# Design review: a nanobody against 2-amino-4-hydroxy-6-hydroxymethyldihydropteridine pyrophosphokinase

The target was 2-amino-4-hydroxy-6-hydroxymethyldihydropteridine pyrophosphokinase from the PVC group.

Target sequence: MNVALSLGSNLGDRLQNLRTARARLAGLAEVRVLLGSRVYETEPVDVLPEYAAARFLNAALLVDCQATLEQLAAECHAIEEELGRTRTVERNAPRIIDLDIIFAGALQVNSQVLSVPHPRWATRRFVLAPLADIAPDAVLPGETRTVAEVLLALPPGPEVTMFAIDWS

Starting nanobody, numbered sequentially along the chain: EVQLQESGGGLVQAGGSLRLSCAASGSISSIDWVGWYRQAPGKQREVVAVIFGGGKLYYVDSVKGRFTISRDNAKNTVYLQMNSLKPEDTAVYYCNVISASNLNEQEWGKGTLVTVSS

Folding the sequences together gives this model.
């Protein structure tokens, strides 16, 4: 199945963190990277005040995944832990790397550990801009518009700037 | 800052073709996305075609296979080739760009009228 992942990093060597996470995903036996977005620098959203100046790098991957969605989510969490993100109950803690599943074909999952499509995908330019690089024609469950249409209709918001073309 | 001027609109019979051009003043290397929108009388402006910064193309379903968006960076120009025109394609066509330095900022052209008669 085709799965879109959103990646973010706002600590350390942010670009290298994205590259390392991408390489780890590509190393999974049941995962094949199909497309990578460009890398964007973005203002933090919903972060603690002491971290409000820490800008993210954000990117997206489209992958072909032969594993279950639950298995992929578990691998994403393992990569986050390996790269130094502690899974805490604190929302908006600083992140060396964050991996989110945005969509997986037409699947809708809403469990205690996984929500797909990601519940806030349609309101965040830092998700939509990279997603439009890789899947502009996608129509996610719960939406009648394409990714491109949702993105182009967004009101002005937190700054998003193109940072790099290649991060593979 | 980029300024945009559309041209190439006019009156055409159904089944005919037009090529719209959008001349951009300023550095096209600062332009990330380019697109065409249209607004028919009494309707909201809708997207027609976009070239995203990664090079992927988007077309609204009603124009797929008939319209082609392209850009020529050497001429600082964006094009919309419109073939097999239908009366429902009648609208003011606007060119739009989004800056690489701030994806929240859009620049719009002034529009060019396309009228497709039956």
């Amino acid at each position: 199945m085709n799965v879109a992942l959103s990646l973010g990093s706002n600590l350390g060597d942010r670009l290298q963190n994205l590259r390392t996470a991408r390489a780890r995903l590509a190393g999974l036996a049941e995962v094949r990277v199909l497309l990578g977005s460009r890398v964007y620098e973005t203002e933090p959203v919903d972060v603690l005040p002491e971290y409000a100046a820490a800008r993210f790098l954000n990117a997206a991957l489209l992958v072909d995944c032969q594993a279950t969605l639950e298995q992929l989510a578990a691998e994403c969490h393992a990569i986050e832990e390996e790269l130094g993100r502690t899974r805490t109950v604190e929302r908006n803690a600083p992140r060396i790397i964050d991996l989110d599943i945005i969509f997986a074909g037409a699947l809708q999952v809403n469990s205690q550990v996984l929500s797909v499509p990601h519940p806030r995908w349609a309101t965040r330019r830092f998700v939509l801009a990279p997603l439009a690089d890789i899947a502009p024609d996608a129509v996610l469950p719960g939406e009648t518009r394409t990714v491109a249409e949702v993105l182009l209709a967004l009101p002005p918001g937190p700054e998003v700037t193109m940072f790099a073309i290649d991060w593979s | 800052e980029v300024q945009l001027q559309e041209s190439g609109g006019g009156l055409v019979q159904a089944g005919g073709s037009l090529r719209l051009s959008c001349a951009a003043s300023g550095s096209i290397s600062s332009i990330d996305w380019v697109g065409w929108y249209r607004q028919a009388p009494g309707k909201q402006r809708e997207v027609v075609a976009v070239i995203f910064g990664g090079g992927k193309l988007y077309y609204v379903d009603s124009v797929k296979g008939r319209f082609t968006i392209s850009r020529d960076n050497a001429k600082n120009t964006v094009y919309l080739q419109m073939n097999s025109l239908k009366p429902e394609d009648t609208a003011v066509y606007y060119c739009n760009v989004i800056s690489a330095s701030n994806l929240n900022e859009q620049e719009w052209g002034k529009g060019t009228l396309v009228t497709v008669s039956s």

Every structure and binding effect described here was predicted by computation, not measured.

## CDR2 and CDR3 in the starting pose

Following Phe52Tyr, the complex was predicted to be less stable than with the starting design, the first incumbent. In the binder's CDR2, Phe52 had rested against target Ala132, Pro136 and Ala148. The candidate could not be placed reliably, but this nonpolar patch probably offered an added hydroxyl little to compensate for losing its water.

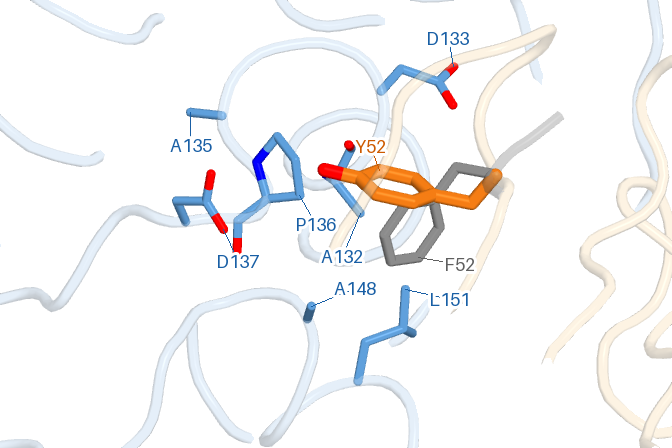
Phe52Tyr laid onto the incumbent's pose near target Ala132, Pro136 and Ala148, with the old side chain gray, the new one orange and target residues blue. These views use one predicted model apiece and draw its polar contacts as dashes; only those that persist from model to model count as bonds in the text.

According to the prediction, Gly53Pro bound worse than the incumbent. The CDR2 glycine had only grazed target Arg38, and the candidate had no dependable pose. With so little contact to lose, the likelier cause was proline's restriction of the loop backbone.

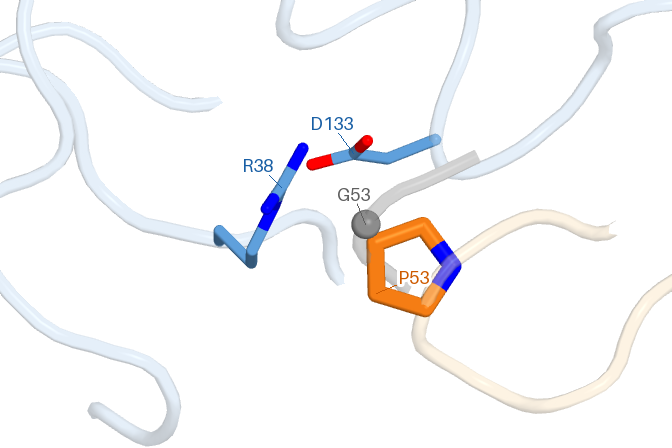
Gly53Pro beside target Arg38 and Asp133.

The Asn102Thr candidate was expected to bind less tightly than the incumbent. Asn102, in CDR3, had made only glancing contact with target Glu159 and Val160. The new binding geometry was uncertain, and the contacts did not explain the loss.

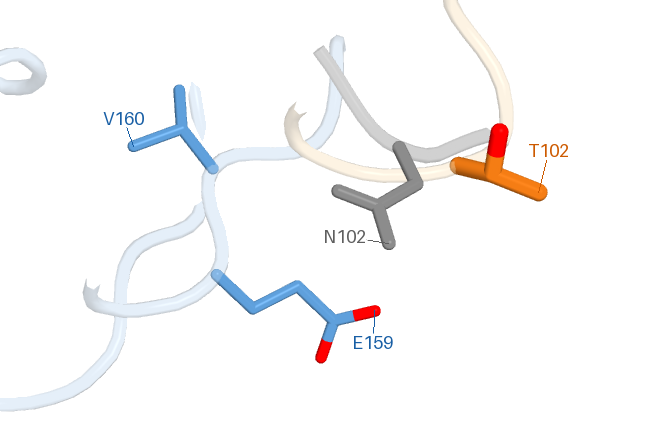
Asn102Thr superimposed on the incumbent's pose, with target Glu159 and Val160.

The computed verdict on Tyr58Arg was reduced binding. This CDR2 tyrosine had lain against target Thr146, Ala148 and Glu149, hydrogen bonding to the glutamate. Arginine might have paired with that acid, yet no convincing pose emerged, suggesting that charge could not replace the ring's packing.

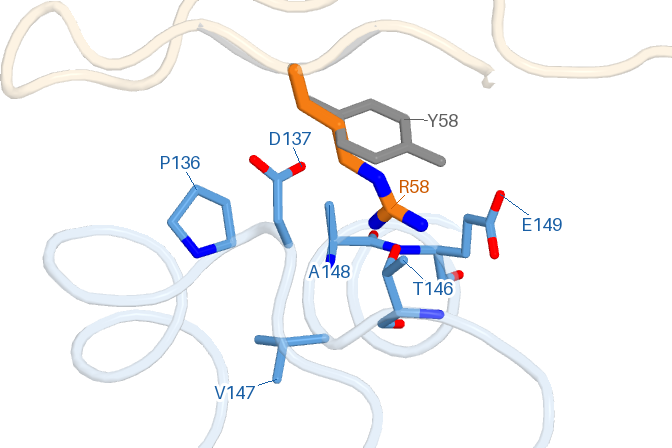
Tyr58Arg superimposed on the incumbent's pose, with target Thr146, Ala148 and Glu149.

In the model, Asn104Ala behaved as a compromised binder. In CDR3, Asn104 had hydrogen bonded to target Arg125 and to the backbone of Gly157 and Pro158. A methyl side chain cannot make those bonds, which plausibly explained why the candidate found no settled position.

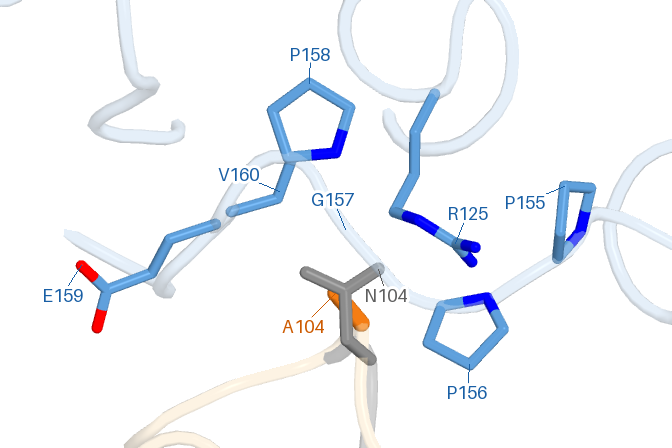
Asn104Ala near target Arg125, Gly157 and Pro158.

## Around target Arg38 and Arg125

For Gly54Leu, the prediction amounted to an improvement, and the candidate became the incumbent. The CDR2 glycine had scarcely reached target Arg38 and Asp133, whereas leucine packed against both and against Ser37, apparently filling unused space.

Elsewhere, binder Ile31 met target Met162, and binder Tyr58 gained packing against Pro136 and a hydrogen bond to Thr146. These gains seemed to outweigh the losses: binder Asp32's salt bridge to target Arg38, binder Trp33's contact with Leu152, and binder Asn104's bond to the Pro158 backbone.

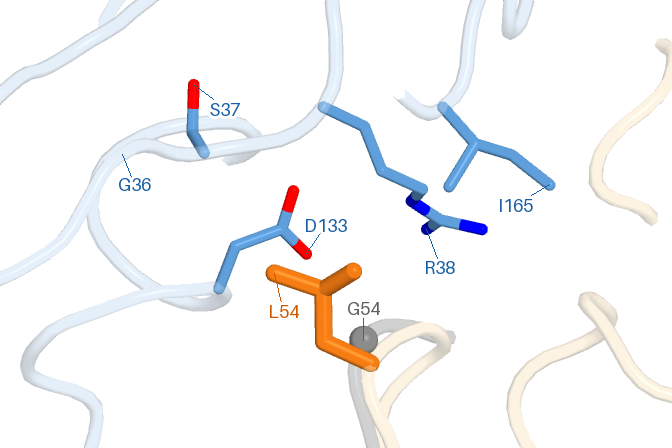
Gly54Leu beside target Ser37, Arg38 and Asp133.

Following Asn104Asp, the modelled complex was less stable than the incumbent's. Aspartate formed a salt bridge with target Arg125 but gave up the packing against Pro156 and the bond to the Gly157 backbone. Binder Asp32 recovered its salt bridge, while the recent gains at binder Ile31 and Tyr58 vanished. Together with the alanine result, this suggested that the site suited an amide, which can donate hydrogen bonds as well as accept them.

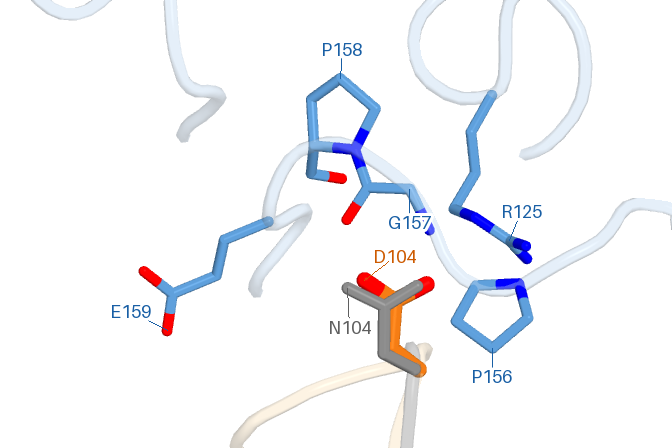
Asn104Asp near target Arg125, Pro156 and Gly157.

## CDR2 beside target Pro136

According to the prediction, Lys56Thr bound far better than the incumbent, and the swap was carried forward with Gly54Leu. Lysine had leaned on target Ile134 and Pro136. Threonine kept the Pro136 contact, packed against target Asp133 and hydrogen bonded to its backbone.

The shorter side chain may have let CDR2 seat more closely: the backbone of binder Gly53 also bonded to Asp133, and binder Phe52 reached target Leu152. Binder Asp32 regained its salt bridge, although binder Ile31 left target Met162 and binder Tyr58 stopped packing against Glu149.

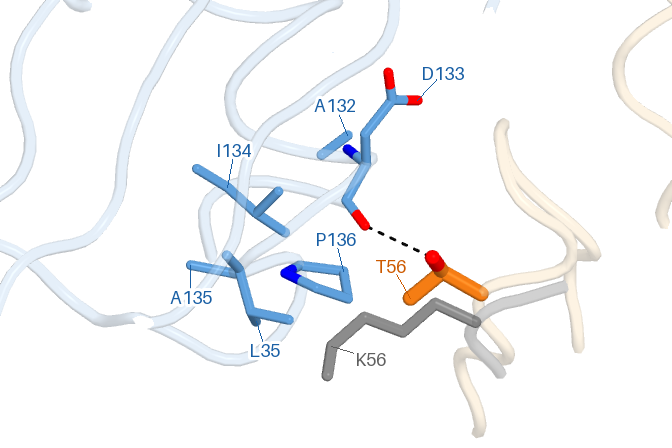
Lys56Thr with target Asp133, Ile134 and Pro136.

The Tyr58Ser candidate was expected to bind far less tightly than the new incumbent. Tyrosine had spanned target Pro136, Asp137, Thr146 and Ala148, with hydrogen bonds to Thr146 and Glu149. Serine offered only a hydrogen bond to Asp137, and binder Phe52, Gly53 and Leu54 also lost contacts. New packing by binder Trp33, Tyr37 and Val47 did not compensate. As with arginine, the missing ring was the likely cause.

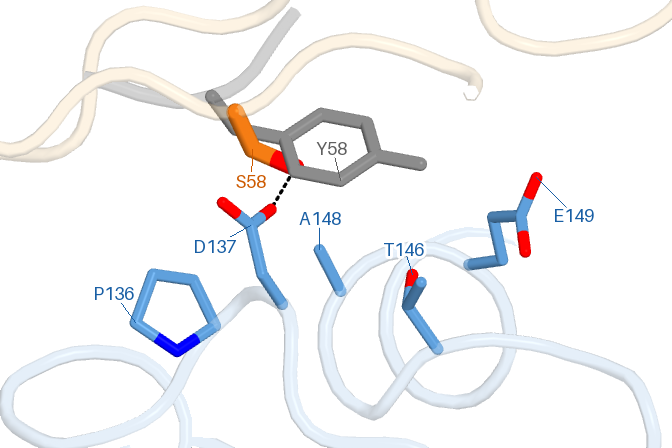
Tyr58Ser with target Pro136, Asp137, Thr146 and Glu149.

## CDR3 near target Leu152 and Thr161

The computed verdict on Ile98Phe was greatly reduced binding. The CDR3 isoleucine had just brushed target Leu152, and the candidate yielded no trustworthy pose. Light contact need not mean spare room, and the larger ring may have crowded its neighbors.

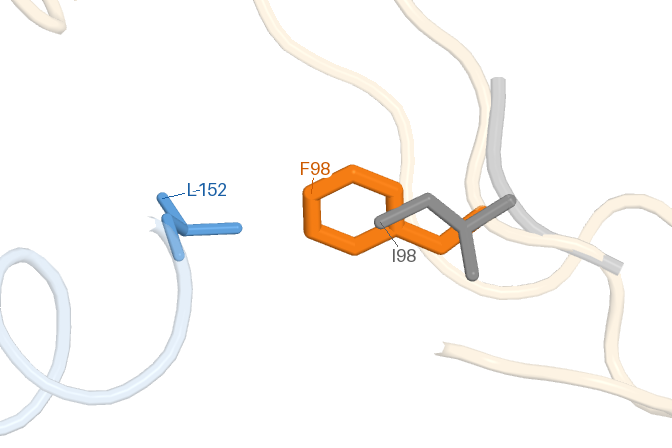
Ile98Phe beside target Leu152.

In the model, Ser101His behaved as an improved binder, and this CDR3 swap joined Gly54Leu/Lys56Thr in the incumbent. Serine had been in marginal contact with target Glu159 and Thr161, and histidine merely skimmed Thr161. The contacts gave no explanation for the gain.

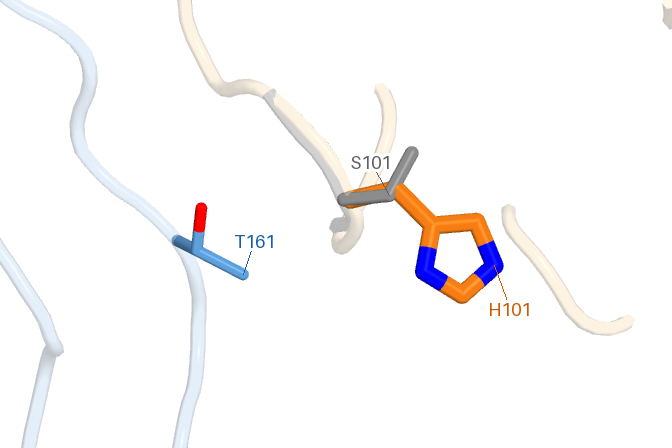
Ser101His beside target Thr161.

## CDR1 and CDR2 against the target's helices

For Trp33Leu, the prediction amounted to a large setback. The CDR1 tryptophan had bridged target Ala129 and Leu151, both in helices. The candidate's placement was unresolved, but leucine, though hydrophobic, was probably too small to cover the same span.

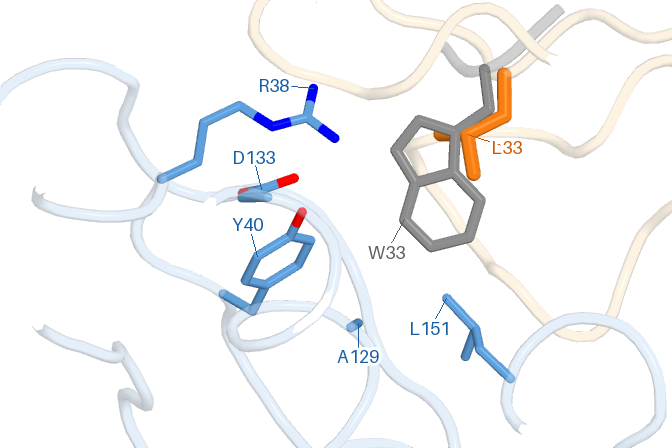
Trp33Leu with target Ala129 and Leu151.

Following Thr56Trp, the complex was predicted to be far less stable. Threonine had fitted against target Asp133 and Pro136 while bonding to the Asp133 backbone, and tryptophan produced no credible arrangement. Since lysine had also fared worse than threonine, the position appeared to suit a compact, polar side chain.

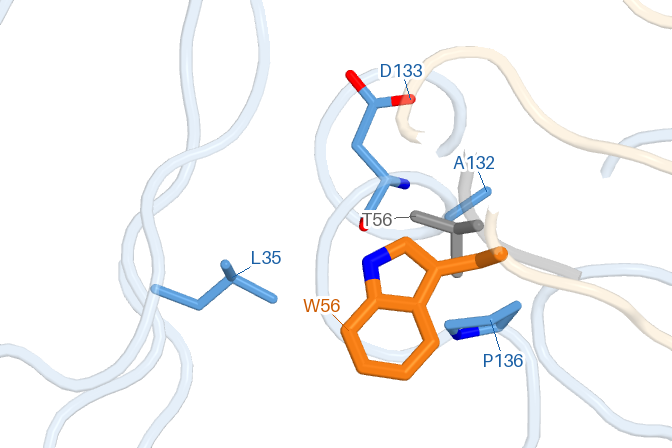
Thr56Trp with target Asp133 and Pro136.

According to the prediction, Phe52Trp bound far worse than the incumbent. Phenylalanine had by then nestled among target Ala132, Pro136, Ala148, Leu151 and Leu152. Like tyrosine, tryptophan left the pose in doubt. Both add bulk and a polar group, so the results pointed to a snug, nonpolar pocket.

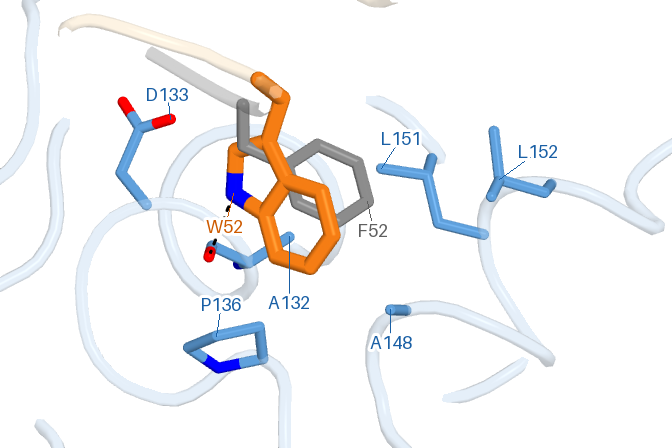
Phe52Trp among target Ala132, Pro136, Ala148, Leu151 and Leu152.

## Around target Tyr40 and Arg38

The Leu103Ile candidate was expected to bind less tightly than the incumbent. This CDR3 position kept its packing and backbone hydrogen bond with target Val160, but exchanged contact with Tyr40 for Arg125. Binder Asn104 likewise shifted its packing from target Pro156 to Arg125. Branching closer to the backbone probably made isoleucine a poorer fit against Tyr40.

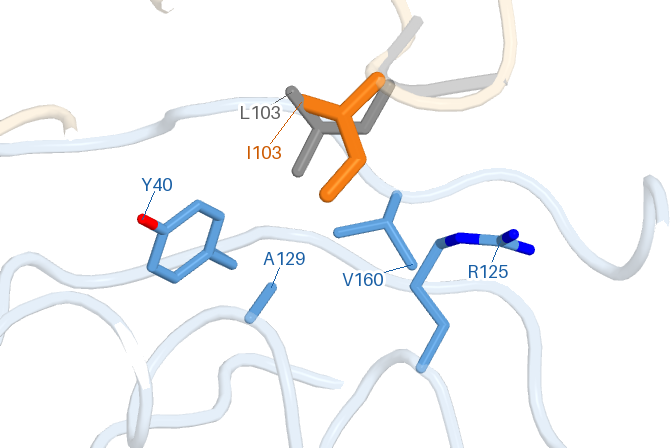
Leu103Ile with target Tyr40, Arg125 and Val160.

The computed verdict on Asp32Thr was reduced binding. The CDR1 aspartate had formed a salt bridge with target Arg38, whereas neutral threonine made no lasting contact. Binder Gly53 also lost its bond to target Asp133. These polar losses apparently outweighed new packing of binder Ile31 on target Met162 and binder Trp33 on target Tyr40.

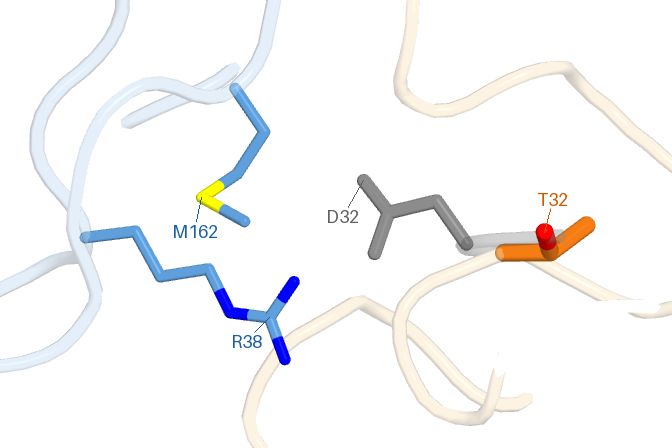
Asp32Thr with target Arg38 and Met162.

## The whole interface

The best design was Gly54Leu/Lys56Thr/Ser101His, predicted to bind far better than the starting nanobody.

Final sequence: EVQLQESGGGLVQAGGSLRLSCAASGSISSIDWVGWYRQAPGKQREVVAVIFGLGTLYYVDSVKGRFTISRDNAKNTVYLQMNSLKPEDTAVYYCNVISAHNLNEQEWGKGTLVTVSS

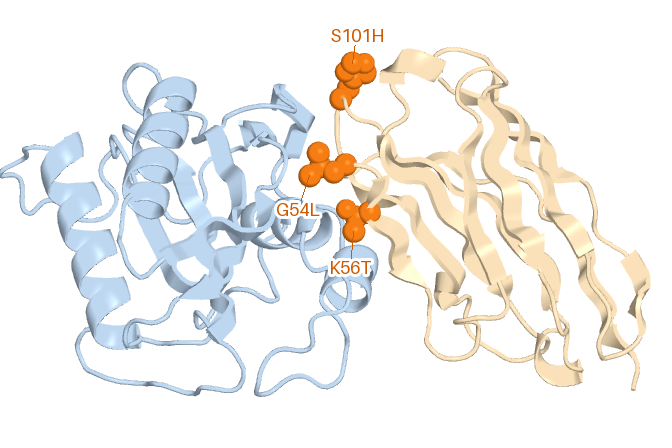
The final complex, with the target pale blue, the binder pale orange and the Gly54Leu/Lys56Thr/Ser101His side chains as orange spheres.

Against the target's helices and adjoining loops, the predictions favored closely fitted aromatics on the binder: tryptophan at 33, phenylalanine at 52 and tyrosine at 58. Elsewhere in CDR2 they favored glycine at 53, leucine at 54 to cover target Ser37 and Arg38, and a small hydrogen-bonding threonine at 56. An acid at binder position 32 complemented target Arg38. In the final model, framework Val47 also packed against target Leu152, and framework Lys64 paired with target Asp137.

In CDR3, the backbones of binder Ala100 and Leu103 bonded to those of target Met162 and Val160. The predictions favored leucine's shape at 103, a neutral amide at 104 and, for unclear reasons, histidine at 101 and asparagine at 102.

They disfavored extra bulk at binder positions 52, 56 and 98, proline at 53, and loss of the rings at 33 and 58. They also disfavored trading established packing and hydrogen bonds for a complementary charge at 58 or 104.